User: A glutamine on a helix, gripped by both antibody chains, sits at the heart of this site. The target is a response regulator from Pseudomonadota, possibly a single domain of it, and the binder is an antibody Fv.

Target: MQIGVDCNLAVGNWRIFVLDTDEIGRMAVQFMLHDEYETHEIASLQAAVAKAQDWPPDLIILGEALLDDGRLTVEMVSEQFPNARLMLVVGEARSALSQPVISKGFVFLHKPLRLEDVRAKVAAVLQN

Starting design: VH: EVQLVQSGAEVKKPGSSVKVSCKASGGTFSYLAISWVRQAPGQGLEWMGGIYLILDTVNYAQKFQGRVTITADESTSTAYMELSSLRSEDTAVYYCARQLGVPGAFASWGQGTLVTVSS VL: NFMLTQPHSVSESPGKTVTISCTRSSGSDRRMDVYWYQQRPGSAPTTVIYRNSERASGVPDRFSGSIDSSSNSASLTISGLKTEDEADYYCQSYDRSFKSYVFGGGTKLTVL

Modelled complex:
Amino acid sequence: MQIGVDCNLAVGNWRIFVLDTDEIGRMAVQFMLHDEYETHEIASLQAAVAKAQDWPPDLIILGEALLDDGRLTVEMVSEQFPNARLMLVVGEARSALSQPVISKGFVFLHKPLRLEDVRAKVAAVLQN
Amino acid sequence: EVQLVQSGAEVKKPGSSVKVSCKASGGTFSYLAISWVRQAPGQGLEWMGGIYLILDTVNYAQKFQGRVTITADESTSTAYMELSSLRSEDTAVYYCARQLGVPGAFASWGQGTLVTVSS
Amino acid sequence: NFMLTQPHSVSESPGKTVTISCTRSSGSDRRMDVYWYQQRPGSAPTTVIYRNSERASGVPDRFSGSIDSSSNSASLTISGLKTEDEADYYCQSYDRSFKSYVFGGGTKLTVL
Repeated sequence: MQIGVDCNLAVGNWRIFVLDTDEIGRMAVQFMLHDEYETHEIASLQAAVAKAQDWPPDLIILGEALLDDGRLTVEMVSEQFPNARLMLVVGEARSALSQPVISKGFVFLHKPLRLEDVRAKVAAVLQN
Repeated sequence: EVQLVQSGAEVKKPGSSVKVSCKASGGTFSYLAISWVRQAPGQGLEWMGGIYLILDTVNYAQKFQGRVTITADESTSTAYMELSSLRSEDTAVYYCARQLGVPGAFASWGQGTLVTVSS
Repeated sequence: NFMLTQPHSVSESPGKTVTISCTRSSGSDRRMDVYWYQQRPGSAPTTVIYRNSERASGVPDRFSGSIDSSSNSASLTISGLKTEDEADYYCQSYDRSFKSYVFGGGTKLTVL
């Protein structure tokens, strides 16, 4: 991973929010990524917005559980973080690919999650 | 699409205060972030502060800390900026603008409100 | 806050290409996200470039943005200049140390 990275010790890691109401899924994704990225697991949109004031994310990995009650859409989440790329973790029922395409990038992670796949897709999204 | 309409031009004396309104339509007001940006005649854009309605928090530029108060009224979908202790150098066009998230661009701009401070 | 420095003015002939620079003085964050605004006389600003290089809706593809994080700088490039491109252009970025937004001083583009 070298695109967009300075060659000195001041190089910051990519900042990732794992945003999901499902605690187990949220922590699992965070553990898959925390060795290589500055990763924070966050349970609500409000908490994510508050954190972003001090620690703006480069990537949001959005768990489908956050969307389940119908109050939030992918578009609403994306609008709160225009500088971040967005990935959506989906189960089999939501694997349909009609989600809106946003110009800052949008990629699916399909359950069941595998460490190698999650790491590869995150690296690819951040390189673009 | 969010649209922003501001209150009309004002003429003020030094030492007084001005309160400019910015009424939003479109979108969900409680999810908006509204900033205030001013522009003195012949000068550039200067950010004064902004309110994040989802958090009910306000951030102010250091230069204006203590003189500016930014508020909002959800029942009327209106944001306000009040600048106190006015001086002649506060003569400017004051814009409200919708921020796209945190951090973000200024996407929707109000038409601007000219405030003239003269003795 | 850090400062964003732009040239005061630039000029070029119709059909030519111009580049407007925006240099950040310093900051604690090495990553830089820059937005560009166009302002015609007597009008509110409008967004031209989101997040370094993404054009706003309705902006011609002859407008392009780029970033050079190693030199703390961004550029707005306008090719195929038209007289309607004559305006003031501002860059803007976010300073997380102060939770504040910073504008560059602005660049007057004249199309001769």

How do they meet?

Expert: That glutamine is the target's Gln53. Heavy-chain loops cover its helix and the target's stretch around Gln80, while light-chain loops reach target Asp54, Asp58 and Asn83. Numbering runs sequentially along each chain, without an antibody scheme. Every structure and binding outcome here is a computed prediction, not a measurement.

User: Suppose the start carries heavy-chain Tyr52 to Arg, heavy-chain Gly104 to Asp and light-chain Asp29 to Glu. Is it a poorer binder?

Expert: Yes, it is predicted to be far poorer. Tyr52 in CDR-H2 rests against target Gln53, Gly104 grazes target Pro82 and Asn83, and Asp29 grazes target Arg15. The mutant has no reliable pose. Adding charges close to the target may be costly, but no single swap can be blamed. The start remains the incumbent, the best design so far.

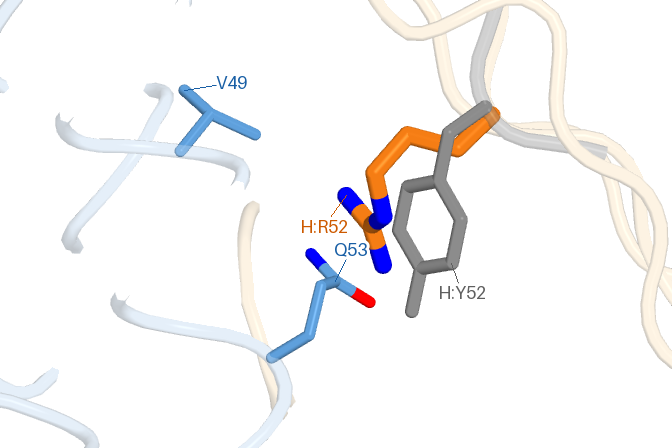
Heavy-chain Tyr52 to Arg, with the old side chain gray, the new one orange, and target Val49 and Gln53 blue. These views use one predicted model apiece and draw its polar contacts as dashes; the description keeps to bonds found in a majority of the models.

User: Does heavy-chain Ile54 to Tyr, with light-chain Tyr94 to Leu, improve affinity?

Expert: No, predicted affinity drops sharply. Ile54 lies on the target's hydrophobic Leu45 and Val49, and Tyr94 in CDR-L3 hydrogen-bonds to the backbone of target Gln53. The mutant's placement is uncertain, but tyrosine may crowd the hydrophobic patch, and leucine has no hydroxyl to offer.

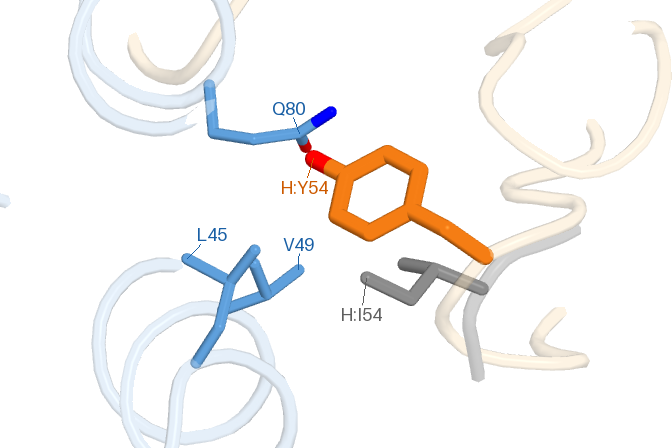
Heavy-chain Ile54 to Tyr, overlaid on the earlier pose, with target Leu45, Val49 and Gln80.

User: Is light-chain Asp29 to Asn an upgrade over the incumbent?

Expert: No, it is a predicted downgrade, with no dependable pose. This CDR-L1 aspartate only brushes target Arg15. Asparagine keeps the shape but removes the charge, so a lost electrostatic attraction is possible, though so faint a contact explains little.

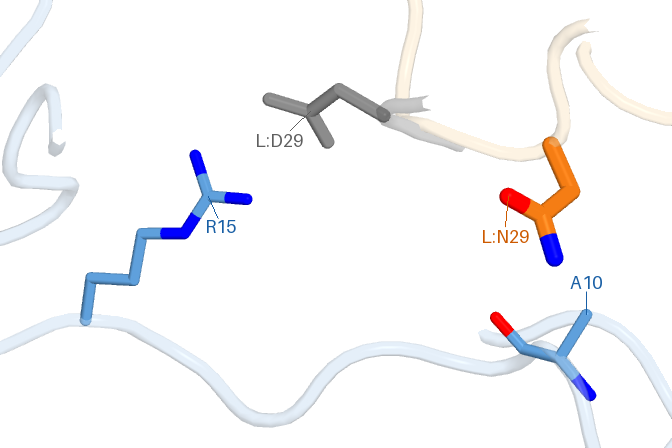
Light-chain Asp29 to Asn, overlaid on the earlier pose, with target Ala10 and Arg15.

User: Would heavy-chain Thr57 to Asp plus heavy-chain Asn59 to Asp improve our hit?

Expert: No, the prediction is a large setback. Both CDR-H2 residues face target Gln53: Thr57 skims it and Asn59 hydrogen-bonds to it. The mutant cannot be placed with confidence. Aspartate lacks asparagine's hydrogen-bond donor, and neighbouring negative charges may suit this neutral partner poorly.

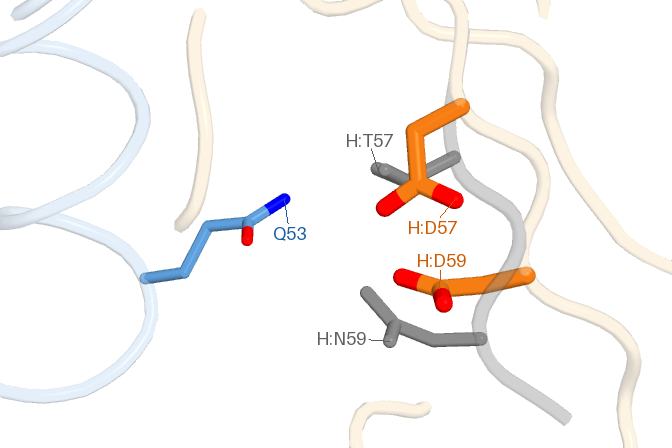
Heavy-chain Asn59 to Asp and Thr57 to Asp, with target Gln53.

User: Take heavy-chain Ile54 to Leu, light-chain Asp33 to Tyr and light-chain Ser53 to Asp. Does this mutant retain, exceed or fall short of the incumbent's binding?

Expert: It exceeds it in the prediction and becomes the incumbent, carrying all three swaps forward. Leu54 covers target Leu45 and Val49 as isoleucine does, Tyr33 takes over aspartate's contact with target Asn83, and light-chain position 53 has no lasting contact either way. With the partners unchanged, a better shape fit is plausible, but the credit cannot be divided.

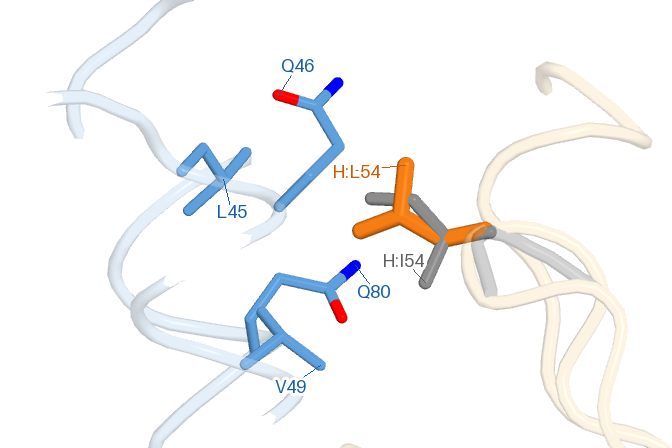
Heavy-chain Ile54 to Leu, with target Leu45, Gln46, Val49 and Gln80.

User: Could heavy-chain Leu54 to Arg, with light-chain Tyr94 to Ala, boost binding?

Expert: No, it is expected to reduce binding greatly, and no clear pose emerges. Arginine would bring a charge onto target Leu45 and Val49, while alanine cannot reproduce tyrosine's bond to the target Gln53 backbone. Either could be responsible.

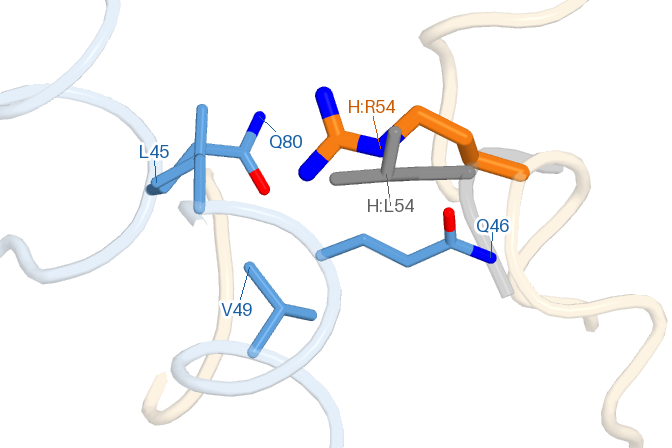
Heavy-chain Leu54 to Arg, with target Leu45, Gln46, Val49 and Gln80.

User: Suppose light-chain Met32 to Trp and light-chain Arg96 to Gly are present. Does binding suffer?

Expert: No, it is modelled as about the same, so the incumbent stays. Neither residue at position 32 holds the target steadily. Arg96 bonds to the backbone of target Asp54 but sits near the like-charged target Arg15, whereas glycine merely grazes Asp54. Losing a bond and a repulsion together may balance out. New packing of heavy-chain Tyr31 on target Leu45 and heavy-chain Leu100 on target Glu79 may also compensate.

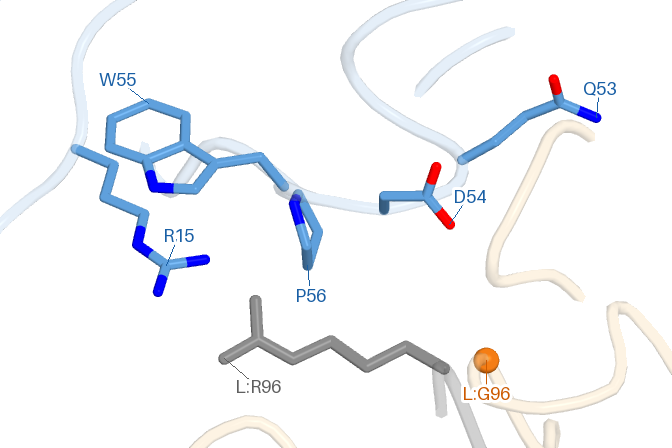
Light-chain Arg96 to Gly, with target Arg15, Asp54 and Pro56.

User: Tell me whether heavy-chain Leu100 to Ile, with light-chain Tyr33 to Asp, improves affinity.

Expert: No, computed affinity falls steeply, and the pose is unresolved. Leu100 in CDR-H3 leans on target Pro82, and Tyr33 on target Asn83. The starting design docks with Asp33, which hints that isoleucine's branching next to the backbone adds to the damage.

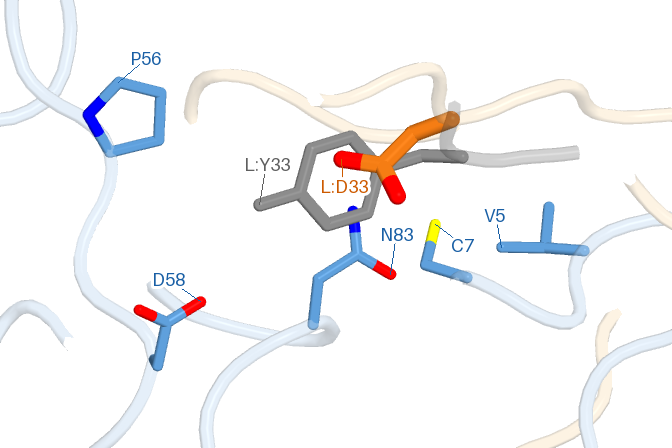
Light-chain Tyr33 to Asp, with target Pro56, Asp58 and Asn83.

User: Is heavy-chain Leu55 to Thr, with light-chain Arg31 to Leu and light-chain Tyr94 to Arg, an upgrade?

Expert: No, it is a severe predicted downgrade, without a trustworthy pose. Leu55 covers target Val49, Ala50 and Gln53. Arg31 forms a salt bridge with target Asp58 and bonds to the target Asn13 backbone, although it lies near target Arg15. With Tyr94 also replaced, hydrophobic packing and polar contacts probably suffer together.

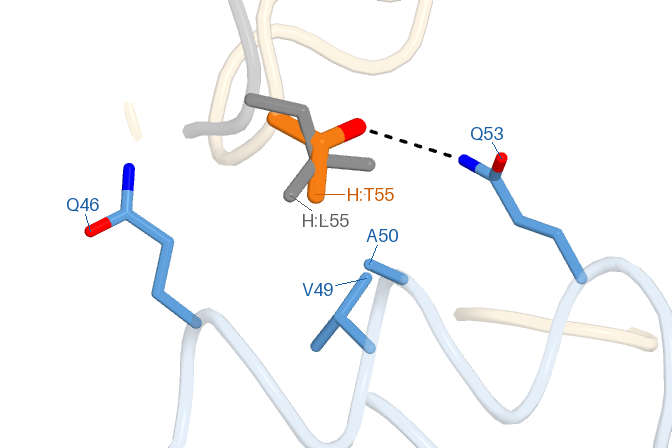
Heavy-chain Leu55 to Thr, with target Gln46, Val49, Ala50 and Gln53.

User: Would trading the incumbent for the mutant with light-chain Tyr33 to His and light-chain Asn52 to Thr help?

Expert: No, it is predicted to be a lateral change and is not kept. Histidine's ring meets target Asn83 as tyrosine's does, and neither residue at light-chain position 52 makes a steady contact. Elsewhere, heavy-chain Pro103 leaves target Pro56 and light-chain Tyr94 loses its backbone bond, perhaps offset by light-chain Arg96 moving away from target Arg15.

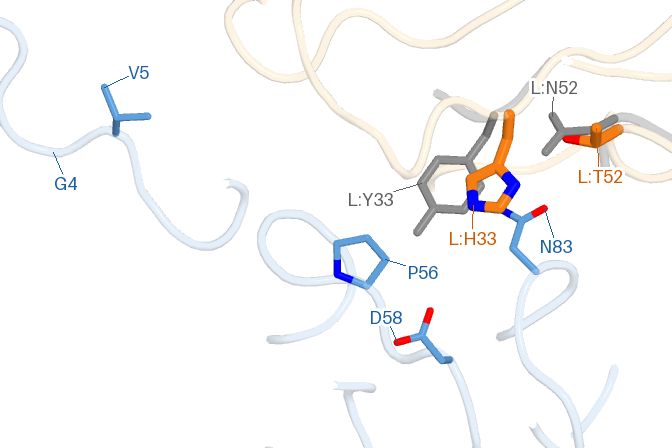
Light-chain Tyr33 to His and Asn52 to Thr, with target Pro56, Asp58 and Asn83.

User: Determine how the heavy-chain swaps Tyr52 to Gln, Leu55 to Tyr and Leu100 to Asn together compare with the incumbent.

Expert: Predicted binding falls far short. In the incumbent, Tyr52 lies against target Val49 and Gln53 and hydrogen-bonds to target Gln80, Leu55 shares that helix face, and Leu100 meets target Pro82. The mutant finds no convincing pose. The amides probably give up hydrophobic packing, and tyrosine at 55 may be too bulky.

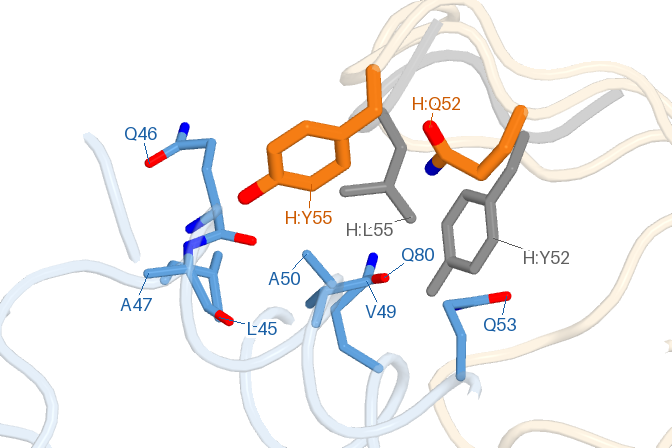
Heavy-chain Leu55 to Tyr and Tyr52 to Gln, overlaid on the earlier pose, with target Val49, Ala50, Gln53 and Gln80.

User: Could heavy-chain Pro103 to Ala boost binding?

Expert: Yes, the predicted boost is large, and this mutant becomes the incumbent. The CDR-H3 proline touches target Pro56 and bonds through its backbone to target Asn83. Alanine keeps only the bond, so the contacts do not explain the gain. Removing proline's ring may let the loop settle more comfortably.

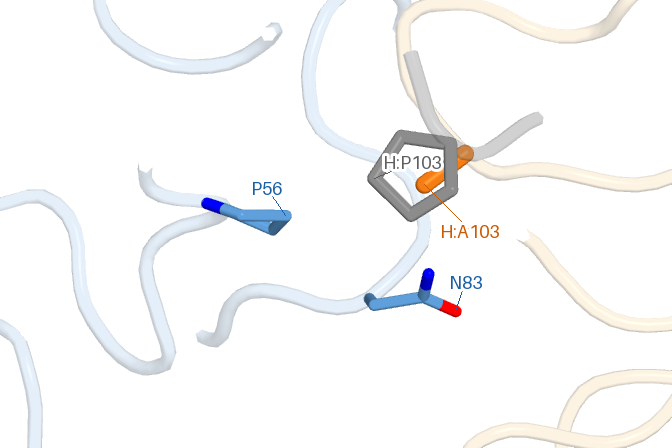
Heavy-chain Pro103 to Ala, with target Pro56 and Asn83.

User: Suppose light-chain Tyr33 to Val is added. Is the binder poorer?

Expert: No, it is predicted to be about as good, and Tyr33 stays. Tyrosine now hydrogen-bonds to target Asp58 as well as resting on target Asn83, while valine scarcely reaches Asn83. Those contacts appear dispensable in this design.

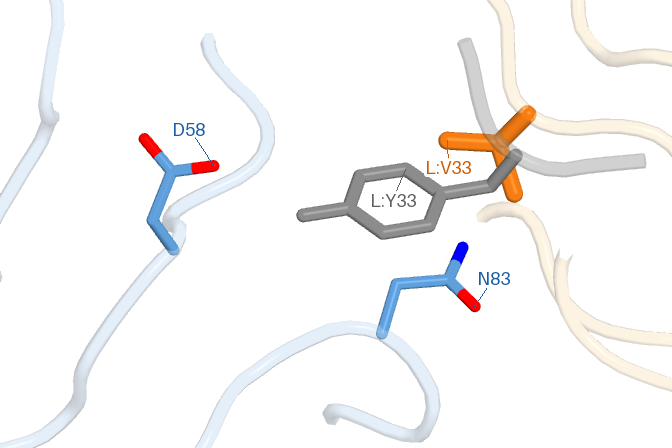
Light-chain Tyr33 to Val, with target Asp58 and Asn83.

User: Does light-chain Arg31 to Tyr, with light-chain Arg51 to Gly, improve affinity?

Expert: Yes, predicted affinity improves, and both swaps join the incumbent. Arg31 contacts target Asn13, Trp14 and Asp58; tyrosine instead lies across target Arg15, Pro56 and Asp58, hydrogen-bonding to both charged residues. Light-chain Arg30 takes over the Asp58 salt bridge, and heavy-chain Leu54 gains target Gln80. Gly51 gives up arginine's contact with target Asn83, and heavy-chain Ala103 and light-chain Arg96 lose their hydrogen bonds. A neutral, polar ring may suit this mixed-charge patch, but neither swap is tested alone.

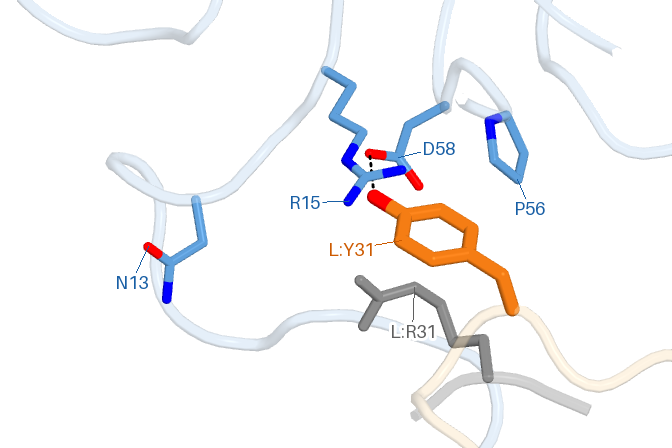
Light-chain Arg31 to Tyr, with the old binder overlaid on the new pose, beside target Asn13, Arg15, Pro56 and Asp58.

User: Is heavy-chain Gly101 to Tyr, with heavy-chain Ala103 to Asp and light-chain Lys99 to Thr, an upgrade?

Expert: No, it is a large predicted downgrade. Where Gly101 only skims the target, tyrosine presses on target Val49 and Gln80, and heavy-chain Tyr52 loses those same partners, suggesting displacement. Asp103, like alanine, makes only glancing contact. Thr99 forfeits lysine's packing on target Gln53 and its salt bridge to target Asp54. Heavy-chain Tyr31 also leaves target Leu45, and extra packing by heavy-chain Leu55 and Val102 apparently cannot compensate.

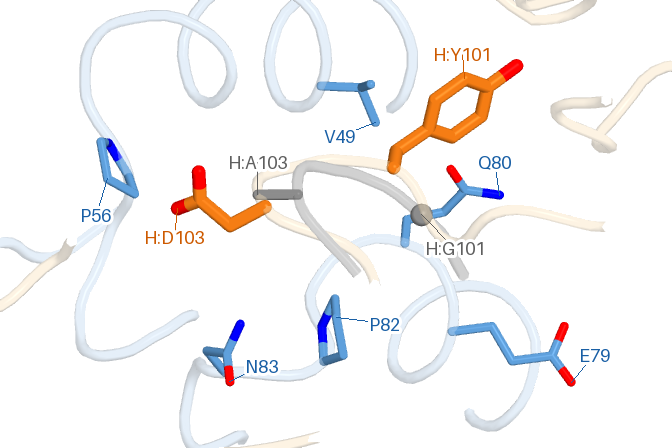
Heavy-chain Gly101 to Tyr and Ala103 to Asp, with target Val49, Pro56, Gln80 and Asn83.

User: Which design ranks best overall?

Expert: The incumbent, with heavy-chain Leu54 and Ala103 and light-chain Tyr31, Tyr33, Gly51 and Asp53. It is predicted to bind far better than the start, through a confidently modelled interface.

Final design: VH: EVQLVQSGAEVKKPGSSVKVSCKASGGTFSYLAISWVRQAPGQGLEWMGGIYLLLDTVNYAQKFQGRVTITADESTSTAYMELSSLRSEDTAVYYCARQLGVAGAFASWGQGTLVTVSS VL: NFMLTQPHSVSESPGKTVTISCTRSSGSDRYMYVYWYQQRPGSAPTTVIYGNDERASGVPDRFSGSIDSSSNSASLTISGLKTEDEADYYCQSYDRSFKSYVFGGGTKLTVL

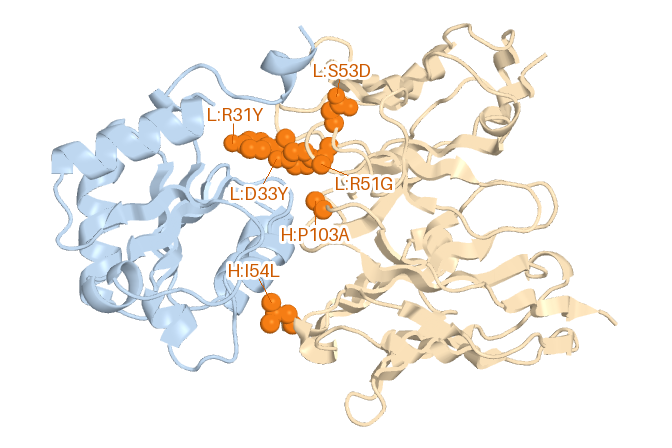
The final complex, with the target pale blue, the binder pale orange and side chains that differ from the start as orange spheres.

User: What does this target want from a binder?

Expert: The predictions favor hydrophobic cover for the target helix bearing Leu45 and Val49, supplied by heavy-chain Tyr31, Tyr52, Leu54, Leu55 and Val102. Polar contacts surround it: heavy-chain Tyr52 bonds to target Gln80, light-chain Tyr94 to the target Gln53 backbone and light-chain Tyr35 to target Asn83. Positive heavy-chain Arg98, light-chain Lys99 and light-chain Arg30 pair with target Glu79, Asp54 and Asp58, respectively.

The clearest single preference is alanine over proline at heavy-chain 103. Tyrosine at light-chain 31 is favored together with glycine at light-chain 51, and aspartate beats asparagine at light-chain 29. Light-chain 33 and 96 appear more tolerant.

The predictions disfavor charge or extra bulk at heavy-chain 52, 54, 55 and 101, new acids in the contacting heavy-chain loops, and replacing heavy-chain Leu100 or light-chain Tyr94, although each of those cautions rests on combined swaps.